The target was the holo-[acyl-carrier-protein] synthase of a Clostridiaceae bacterium, an enzyme that attaches the phosphopantetheine arm to acyl carrier protein; the sequence used may be one domain of it: MAVYSGIDTIRVSRIDALYKRRGPEFLSRIYTPEEMRYCQSKAKGMMESLAARFAAKEAVSKALGTGIWQRGVRFTDIEIVMEQDGRPTVSLSRGAHQVFLELGGHSISVSMTHDGDMAMAVCVIEYLASDKDGGLF
The binder was a nanobody of 112 residues, numbered sequentially along the chain, and its starting sequence was: EVQLVESGGGLVQAGGSLRLSCVASGINLGDHLNAWYRQPPGNERDWVATIWGSTTYYADSVKGRFTVSRDNAKNTLYLQMNSLEPEDTATYYCWDLKSKIWGQGTLVTVSS

This is the structural model for those sequences.
Amino acid sequence: MAVYSGIDTIRVSRIDALYKRRGPEFLSRIYTPEEMRYCQSKAKGMMESLAARFAAKEAVSKALGTGIWQRGVRFTDIEIVMEQDGRPTVSLSRGAHQVFLELGGHSISVSMTHDGDMAMAVCVIEYLASDKDGGLF
Amino acid sequence: EVQLVESGGGLVQAGGSLRLSCVASGINLGDHLNAWYRQPPGNERDWVATIWGSTTYYADSVKGRFTVSRDNAKNTLYLQMNSLEPEDTATYYCWDLKSKIWGQGTLVTVSS
Repeated sequence: MAVYSGIDTIRVSRIDALYKRRGPEFLSRIYTPEEMRYCQSKAKGMMESLAARFAAKEAVSKALGTGIWQRGVRFTDIEIVMEQDGRPTVSLSRGAHQVFLELGGHSISVSMTHDGDMAMAVCVIEYLASDKDGGLF
Repeated sequence: EVQLVESGGGLVQAGGSLRLSCVASGINLGDHLNAWYRQPPGNERDWVATIWGSTTYYADSVKGRFTVSRDNAKNTLYLQMNSLEPEDTATYYCWDLKSKIWGQGTLVTVSS
């Protein structure tokens, strides 16, 4: 069993500037419709919620070890889903899900926060080691 | 089949007003995110305004002059454009988040 992590930070003001410059069509390339709907429901906290999810998607891509799919990961393949108690979970689809499975991913966990203009997220992925490797690194 | 059809464009003198319409078919606009964009001649599409539920957002260049609204009974998105300037000359497009479909565009020309 191996554990890999990713962390990312972003300024909320950078997400706000992207929205003001490029509008919602550009954001729809980063966020799923459900993520956008959830963030809108936060009213005053919308930009903080979007920024936290951006950081979370980046953190997940780092924990997957693939990093940049187009430079980059397809951001909409990594969906942050909120539980009823307010805890975030990760739903992977398409390319991100395929990478997770190919690497032997067992579990994935994410946490997000923001303070002032800073949003931050961490992702931890637990990977199964093969028997052939005998627990080697 | 989902379609968005813009209308209401035309030639107007600076300082004038126009109201654009975008009629949706094959999908209900509802309280989803809809937006107006514009593409000036020889340039890329720029965001203009968004309506999302009951909340509206505007690009800095149009704040105070343009108003986005939606009439769900007519399944129509509107853009009221006042105090038009030559820099507002563009093809205007509506966009729907749920379908990710663009309309065909309606040309607005503002003469000085």

Neither binding nor structure was measured in this work; every pose, contact and effect described here was computed by a structure prediction model.

The site on the target was largely helical, running from Y19 and K20 through R22, P24, E25, L27 and S28 to P33, M36, R37, Q40 and S41, with G23, Y31 and T32 in loops. It offered a mostly nonpolar middle around P24 and M36, with charged and polar residues about it. In the starting model, the binder's L33 and A35 (CDR1), T50 (CDR2) and framework W47 all packed against P24. W95 in CDR3 covered P24, E25 and S28, while L97 reached M36. W52 in CDR2 lay on M36 and Q40 and hydrogen-bonded to Q40, and Y57 packed on Y19 and M46. Framework Y37 hydrogen-bonded to the backbone of R22 and E25, and W102 packed on E25.

Trial 1 combined three mutations: W to I at position 52, Y to D at position 57 and L to H at position 97. The triple variant was predicted to grip the target less tightly than the parent. W52 had packed on M36 and Q40 and hydrogen-bonded to Q40; I52 kept only the packing on Q40. D57 gave up Y57's packing on Y19 and M46 for a salt bridge with K20, and H97 touched S28 as well as M36. The new polar contacts apparently did not repay what was lost, but the three changes cannot be separated. The parent was retained.

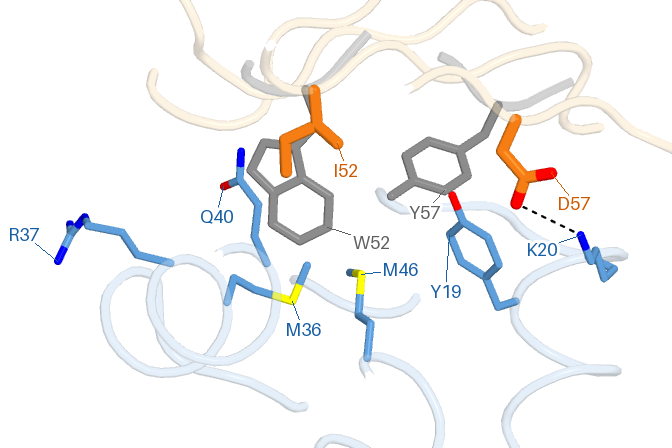
W to I at position 52 and Y to D at position 57, with the old side chains in gray, the new ones in orange and target residues Y19, K20, M36, R37, Q40 and M46 in blue. In every panel, a dashed line is a polar contact in that particular model; the description keeps to bonds found in a majority of the models.

Trial 2 examined A to W at position 35, in CDR1. Binding to the target was predicted to be greatly diminished by it. A35 was a small side chain resting on P24, with W47 and other binder residues close around the same proline. The model could not settle on a placement for W35, so no replacement contacts can be described. A likely reason is size: the largest side chain was put where the smallest nonpolar one had fitted. The parent was unchanged.

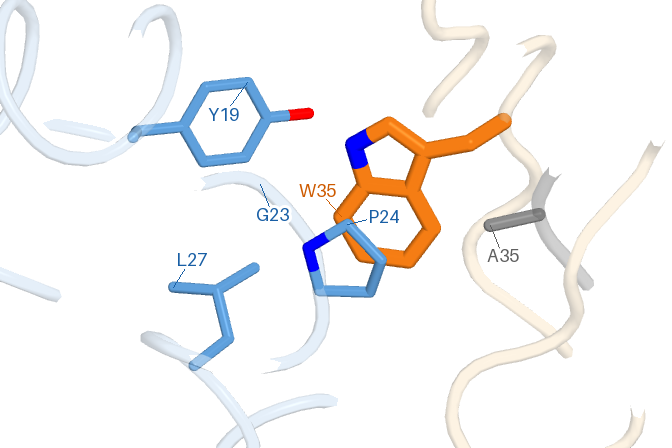
A to W at position 35, with target residues Y19, G23, P24 and L27.

Trial 3 tested L to N at position 97, in CDR3. Predicted affinity after this single mutation stood below that of the parent. L97 had packed on M36, whereas N97 made only fleeting contact with S28, P33 and M36. A polar amide probably suits this nonpolar patch less well than leucine did. The parent still carried L97.

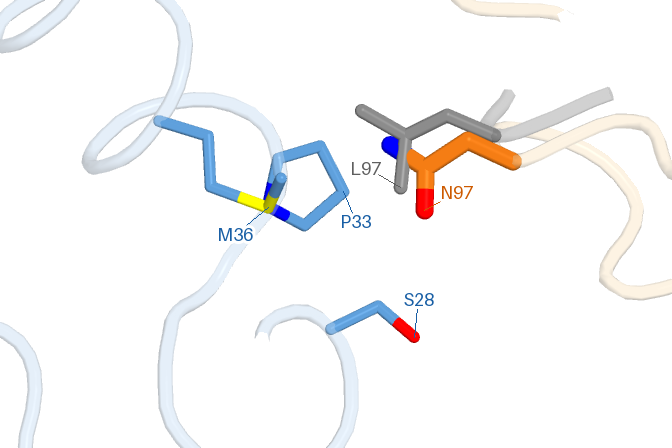
L to N at position 97, with target residues S28, P33 and M36.

Trial 4 paired T to W at position 50 with W to Y at position 95. Seemingly, the double variant's affinity for the target was far lower than the parent's. W50 packed on P24, as T50 had, and added L27. Y95, however, held no lasting contact where W95 had covered P24, E25 and S28, and Y37 lost its hydrogen bonds to the backbone of R22 and E25. The extra nonpolar contact at position 50 evidently did not offset these losses, though neither mutation was tested alone here. The parent stood.

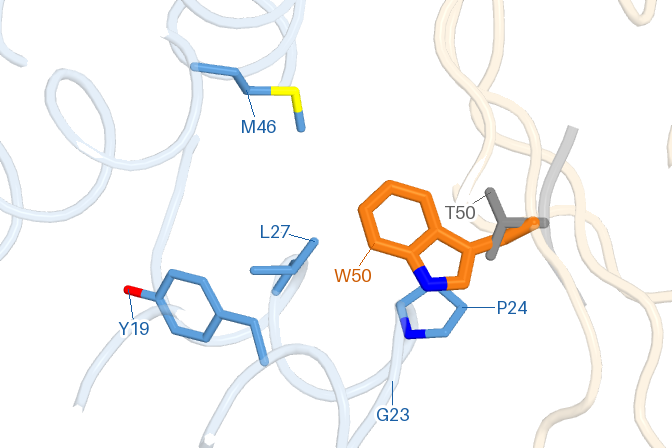
T to W at position 50, with target residues Y19, G23, P24, L27 and M46.

Trial 5 made one mutation, L to Y at position 33 in CDR1. Against the parent, it was predicted to lose on binding by a wide margin. L33 had packed on P24 near the middle of the interface. Y33 was not placed with any certainty, so its new surroundings remain unknown. The larger, partly polar side chain may simply not have been accommodated there. L33 was kept.

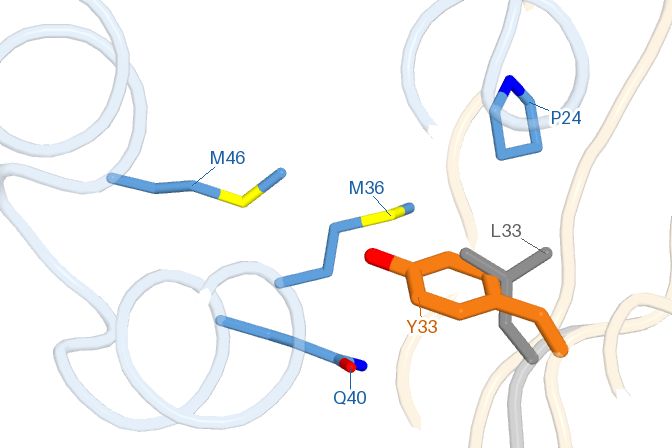
L to Y at position 33, with target residues P24, M36, Q40 and M46.

Trial 6 brought together L to E at position 33, Y to R at position 57 and W to H at position 95. This form of the binder was predicted to grip the target much less tightly. Three contact points were altered at once: L33 on P24, Y57 on Y19 and M46, and W95 on P24, E25 and S28. None of the new side chains had a dependable position in the model. Placing charge at position 33, against a proline, is a plausible contributor, but the blame cannot be divided. The parent was carried on.

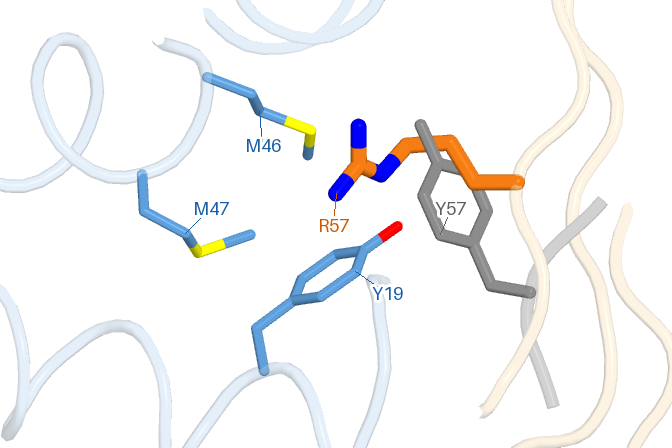
Y to R at position 57, with target residues Y19, M46 and M47.

Trial 7 examined G to K at position 53 together with W to Y at position 95. Binding was predicted to be severely diminished by the pair. G53 had done little more than graze Q40, so the parent had little to lose there, while W95 was a broad contact on P24, E25 and S28. Neither K53 nor Y95 could be located reliably. The smaller aromatic ring at position 95 may have covered the site less well, though K53 could also have contributed. The parent did not change.

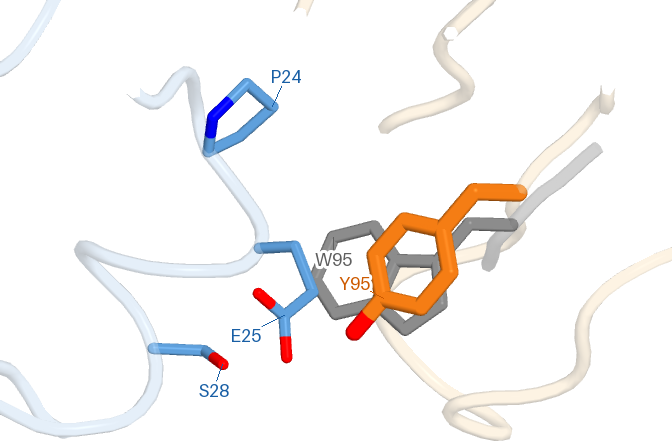
W to Y at position 95, with target residues P24, E25 and S28.

Trial 8 joined D to N at position 31, W to V at position 52 and L to T at position 97. Predicted affinity stood far below that of the parent. D31 had no lasting contact with the target at this stage, whereas W52 packed on M36 and Q40 and hydrogen-bonded to Q40, and L97 packed on M36. The model gave no trustworthy placement for any of the three replacements. Both contacting residues became smaller, which may have left M36 poorly covered. The parent was kept.

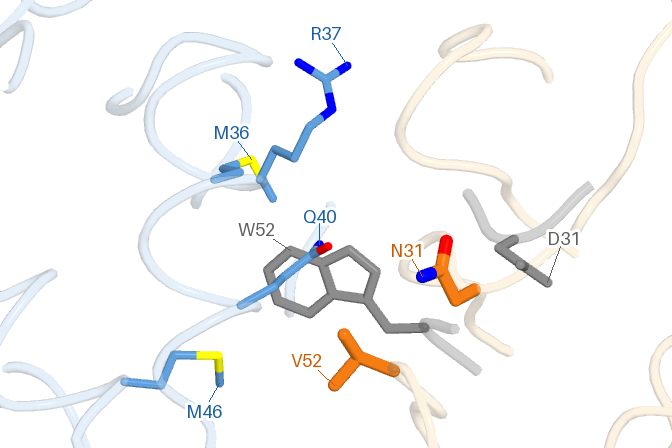
W to V at position 52 and D to N at position 31, with target residues M36, R37, Q40 and M46.

Trial 9 combined L to Q at position 33 with W to R at position 95. Seemingly, this variant's affinity for the target was far lower than the parent's. Both original side chains had packed on P24, and W95 had also covered E25 and S28. Their replacements were left without a well-defined pose. Two nonpolar contacts had been exchanged for polar or charged groups, a probable cost at a proline, although the pair does not show which mutation mattered more. The parent remained in place.

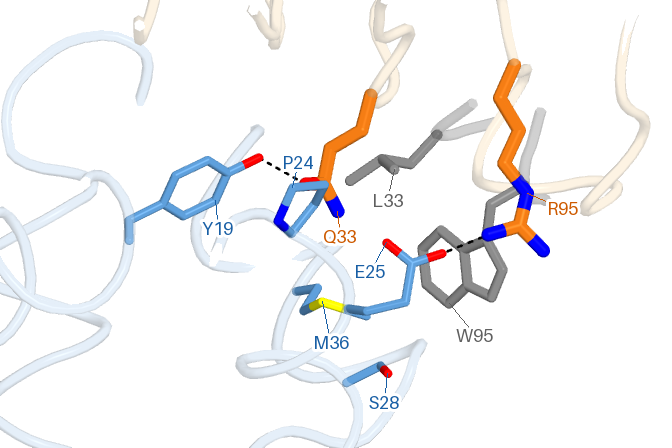
L to Q at position 33 and W to R at position 95, with target residues Y19, P24, E25, S28 and M36.

Trial 10 paired Y to E at position 57 with K to E at position 98. Against the parent, the double variant was predicted to win on binding. E57 still packed on Y19 and added a hydrogen bond to it, though the contact with M46 was gone. K98 had made no lasting contact; E98 formed a salt bridge with R37. Elsewhere, Y37 gained packing on P24 and T50 a hydrogen bond to Y19. Replacing a positive charge with a negative one near R37 offers a simple rationale, but the two mutations were not separated. This variant, with E57 and E98, became the new parent.

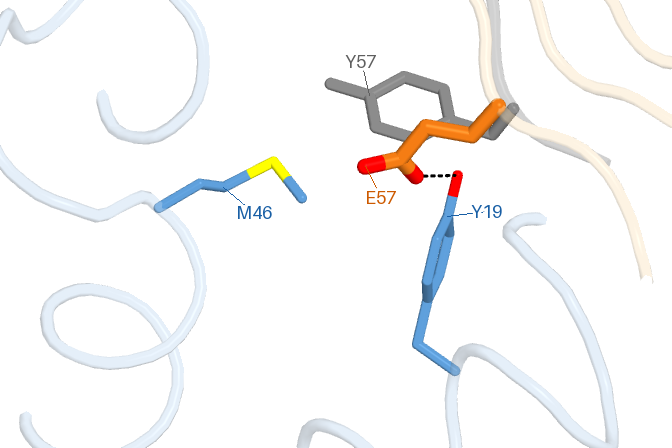
Y to E at position 57, with target residues Y19 and M46.

Trial 11 placed W to R at position 95 alone on the new parent. The R95 form was predicted to grip the target far less tightly. W95 had packed on P24, E25 and S28, and R95 had no clear position in the model. Although E25 carries the opposite charge, arginine evidently could not stand in for the broad aromatic surface of tryptophan. The parent kept W95.

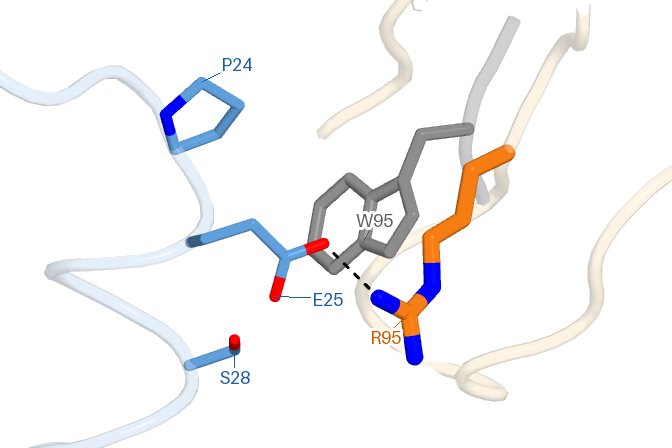
W to R at position 95, with target residues P24, E25 and S28.

Trial 12 examined L to F at position 33, E to N at position 57 and W to Y at position 95. Binding was predicted to be strongly diminished by the combination. It altered L33's packing on P24, E57's hydrogen bond to Y19 and W95's wide contact, and the model was unsure where any of the new side chains lay. F33 was nonpolar yet bulkier than leucine, so size may have counted at that position, but the mixture permits no firm assignment. The parent was retained.

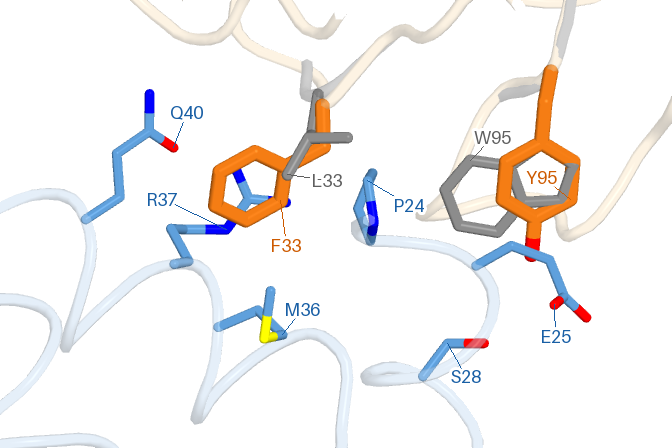
L to F at position 33 and W to Y at position 95, with target residues P24, E25, S28, M36, R37 and Q40.

Trial 13 tested L to Y at position 97 by itself. Predicted affinity stood above that of the parent. L97 had packed on M36 alone; Y97 packed on P24, L27, S28, P33 and M36, and its side chain hydrogen-bonded to the backbone of L27, S28 and Y31. L33 also came to pack on M36. Tyrosine probably suited the spot because it joins an aromatic face to a polar hydroxyl. The Y97 variant became the parent.

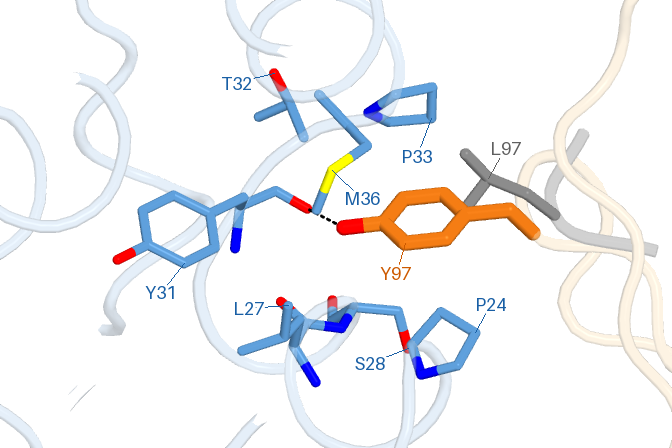
L to Y at position 97, with target residues P24, L27, S28, Y31, T32, P33 and M36.

Trial 14 made the single mutation E to P at position 98. Seemingly, the variant's affinity for the target was lower than the parent's. E98 had formed a salt bridge with R37, while P98 packed on P33 instead. L33 lost its contact with M36, T50 its hydrogen bond to Y19 and Y97 its packing on P24, though W52 gained M36. Loss of the charge pairing is the likeliest reason. E98 stayed in the parent.

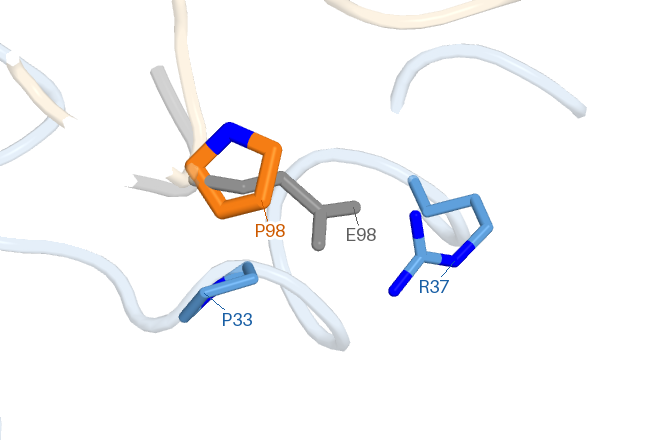
E to P at position 98, with target residues P33 and R37.

Trial 15 combined L to I at position 33, W to I at position 52 and G to R at position 53. Against the parent, the triple variant was predicted to win on binding. I33 packed on M36 and R37, where L33 had packed on P24 and M36. I52 kept Q40 but dropped W52's contacts with Y19 and M46, and Y97 no longer packed on L27. R53 packed on R37 despite the like charge. The contacts do not plainly explain the gain, and no single mutation can be credited. All three were carried forward in the new parent.

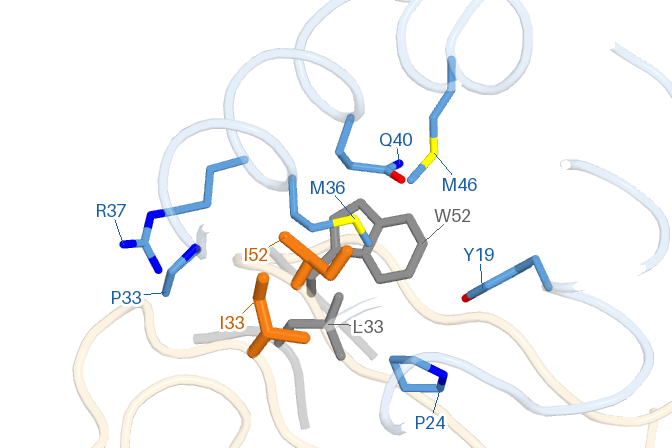
W to I at position 52 and L to I at position 33, with target residues Y19, P24, P33, M36, R37, Q40 and M46.

Trial 16 joined D to G at position 31, T to R at position 55 and E to T at position 57. This form was predicted to grip the target about as tightly as the parent. D31 had by then come to form a salt bridge with R37, which G31 lost while keeping a backbone hydrogen bond to it. R55 still packed on Q40 and added a hydrogen bond to its backbone; T57 kept both the packing on Y19 and the hydrogen bond. Losses and gains may roughly have cancelled. The parent was not replaced.

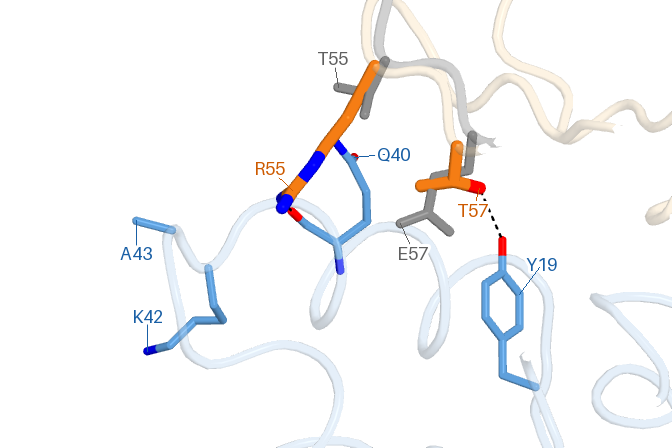
T to R at position 55 and E to T at position 57, with target residues Y19, Q40, K42 and A43.

The best design overall was therefore the variant from trial 15, which differed from the start by L33I, W52I, G53R, Y57E, L97Y and K98E and was predicted to bind far better than it: EVQLVESGGGLVQAGGSLRLSCVASGINLGDHINAWYRQPPGNERDWVATIIRSTTEYADSVKGRFTVSRDNAKNTLYLQMNSLEPEDTATYYCWDYESKIWGQGTLVTVSS

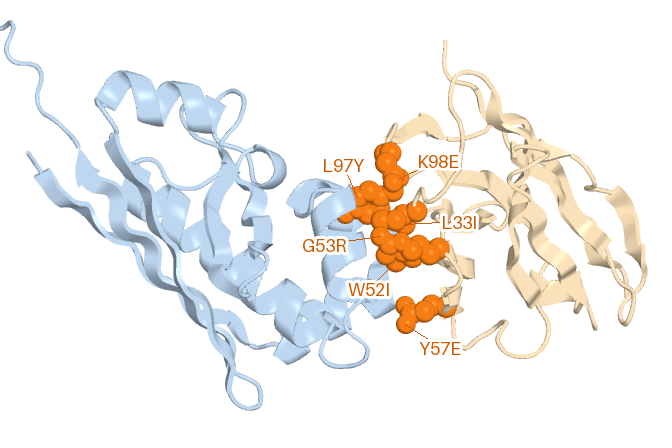
The whole final complex, with the target in pale blue, the binder in pale orange and the side chains that differ from the start as orange spheres.

Taken together, the predictions favored a binder that kept a nonpolar core over P24 and M36 and set negative charge near R37. Position 95 called for tryptophan: arginine alone was heavily penalized, and tyrosine and histidine appeared only in combinations that fared badly. Position 97 favored tyrosine, which can pack and hydrogen-bond together; asparagine was worse alone, and histidine and threonine sat in losing sets. Position 98 favored glutamate over proline, in keeping with its salt bridge to R37. Position 35 was best left small. Position 33 seemed to want a compact aliphatic side chain, since tyrosine failed alone and phenylalanine, glutamate and glutamine failed in company. At position 57, glutamate or threonine could hold Y19, whereas aspartate, arginine and asparagine occurred only in losing combinations. Position 52 remained unresolved, because isoleucine appeared in both a losing and a winning set, and the value of arginine at position 53 was likewise never isolated. What the predictions advised against most clearly was bulk at positions 33 and 35 and the loss of tryptophan at position 95.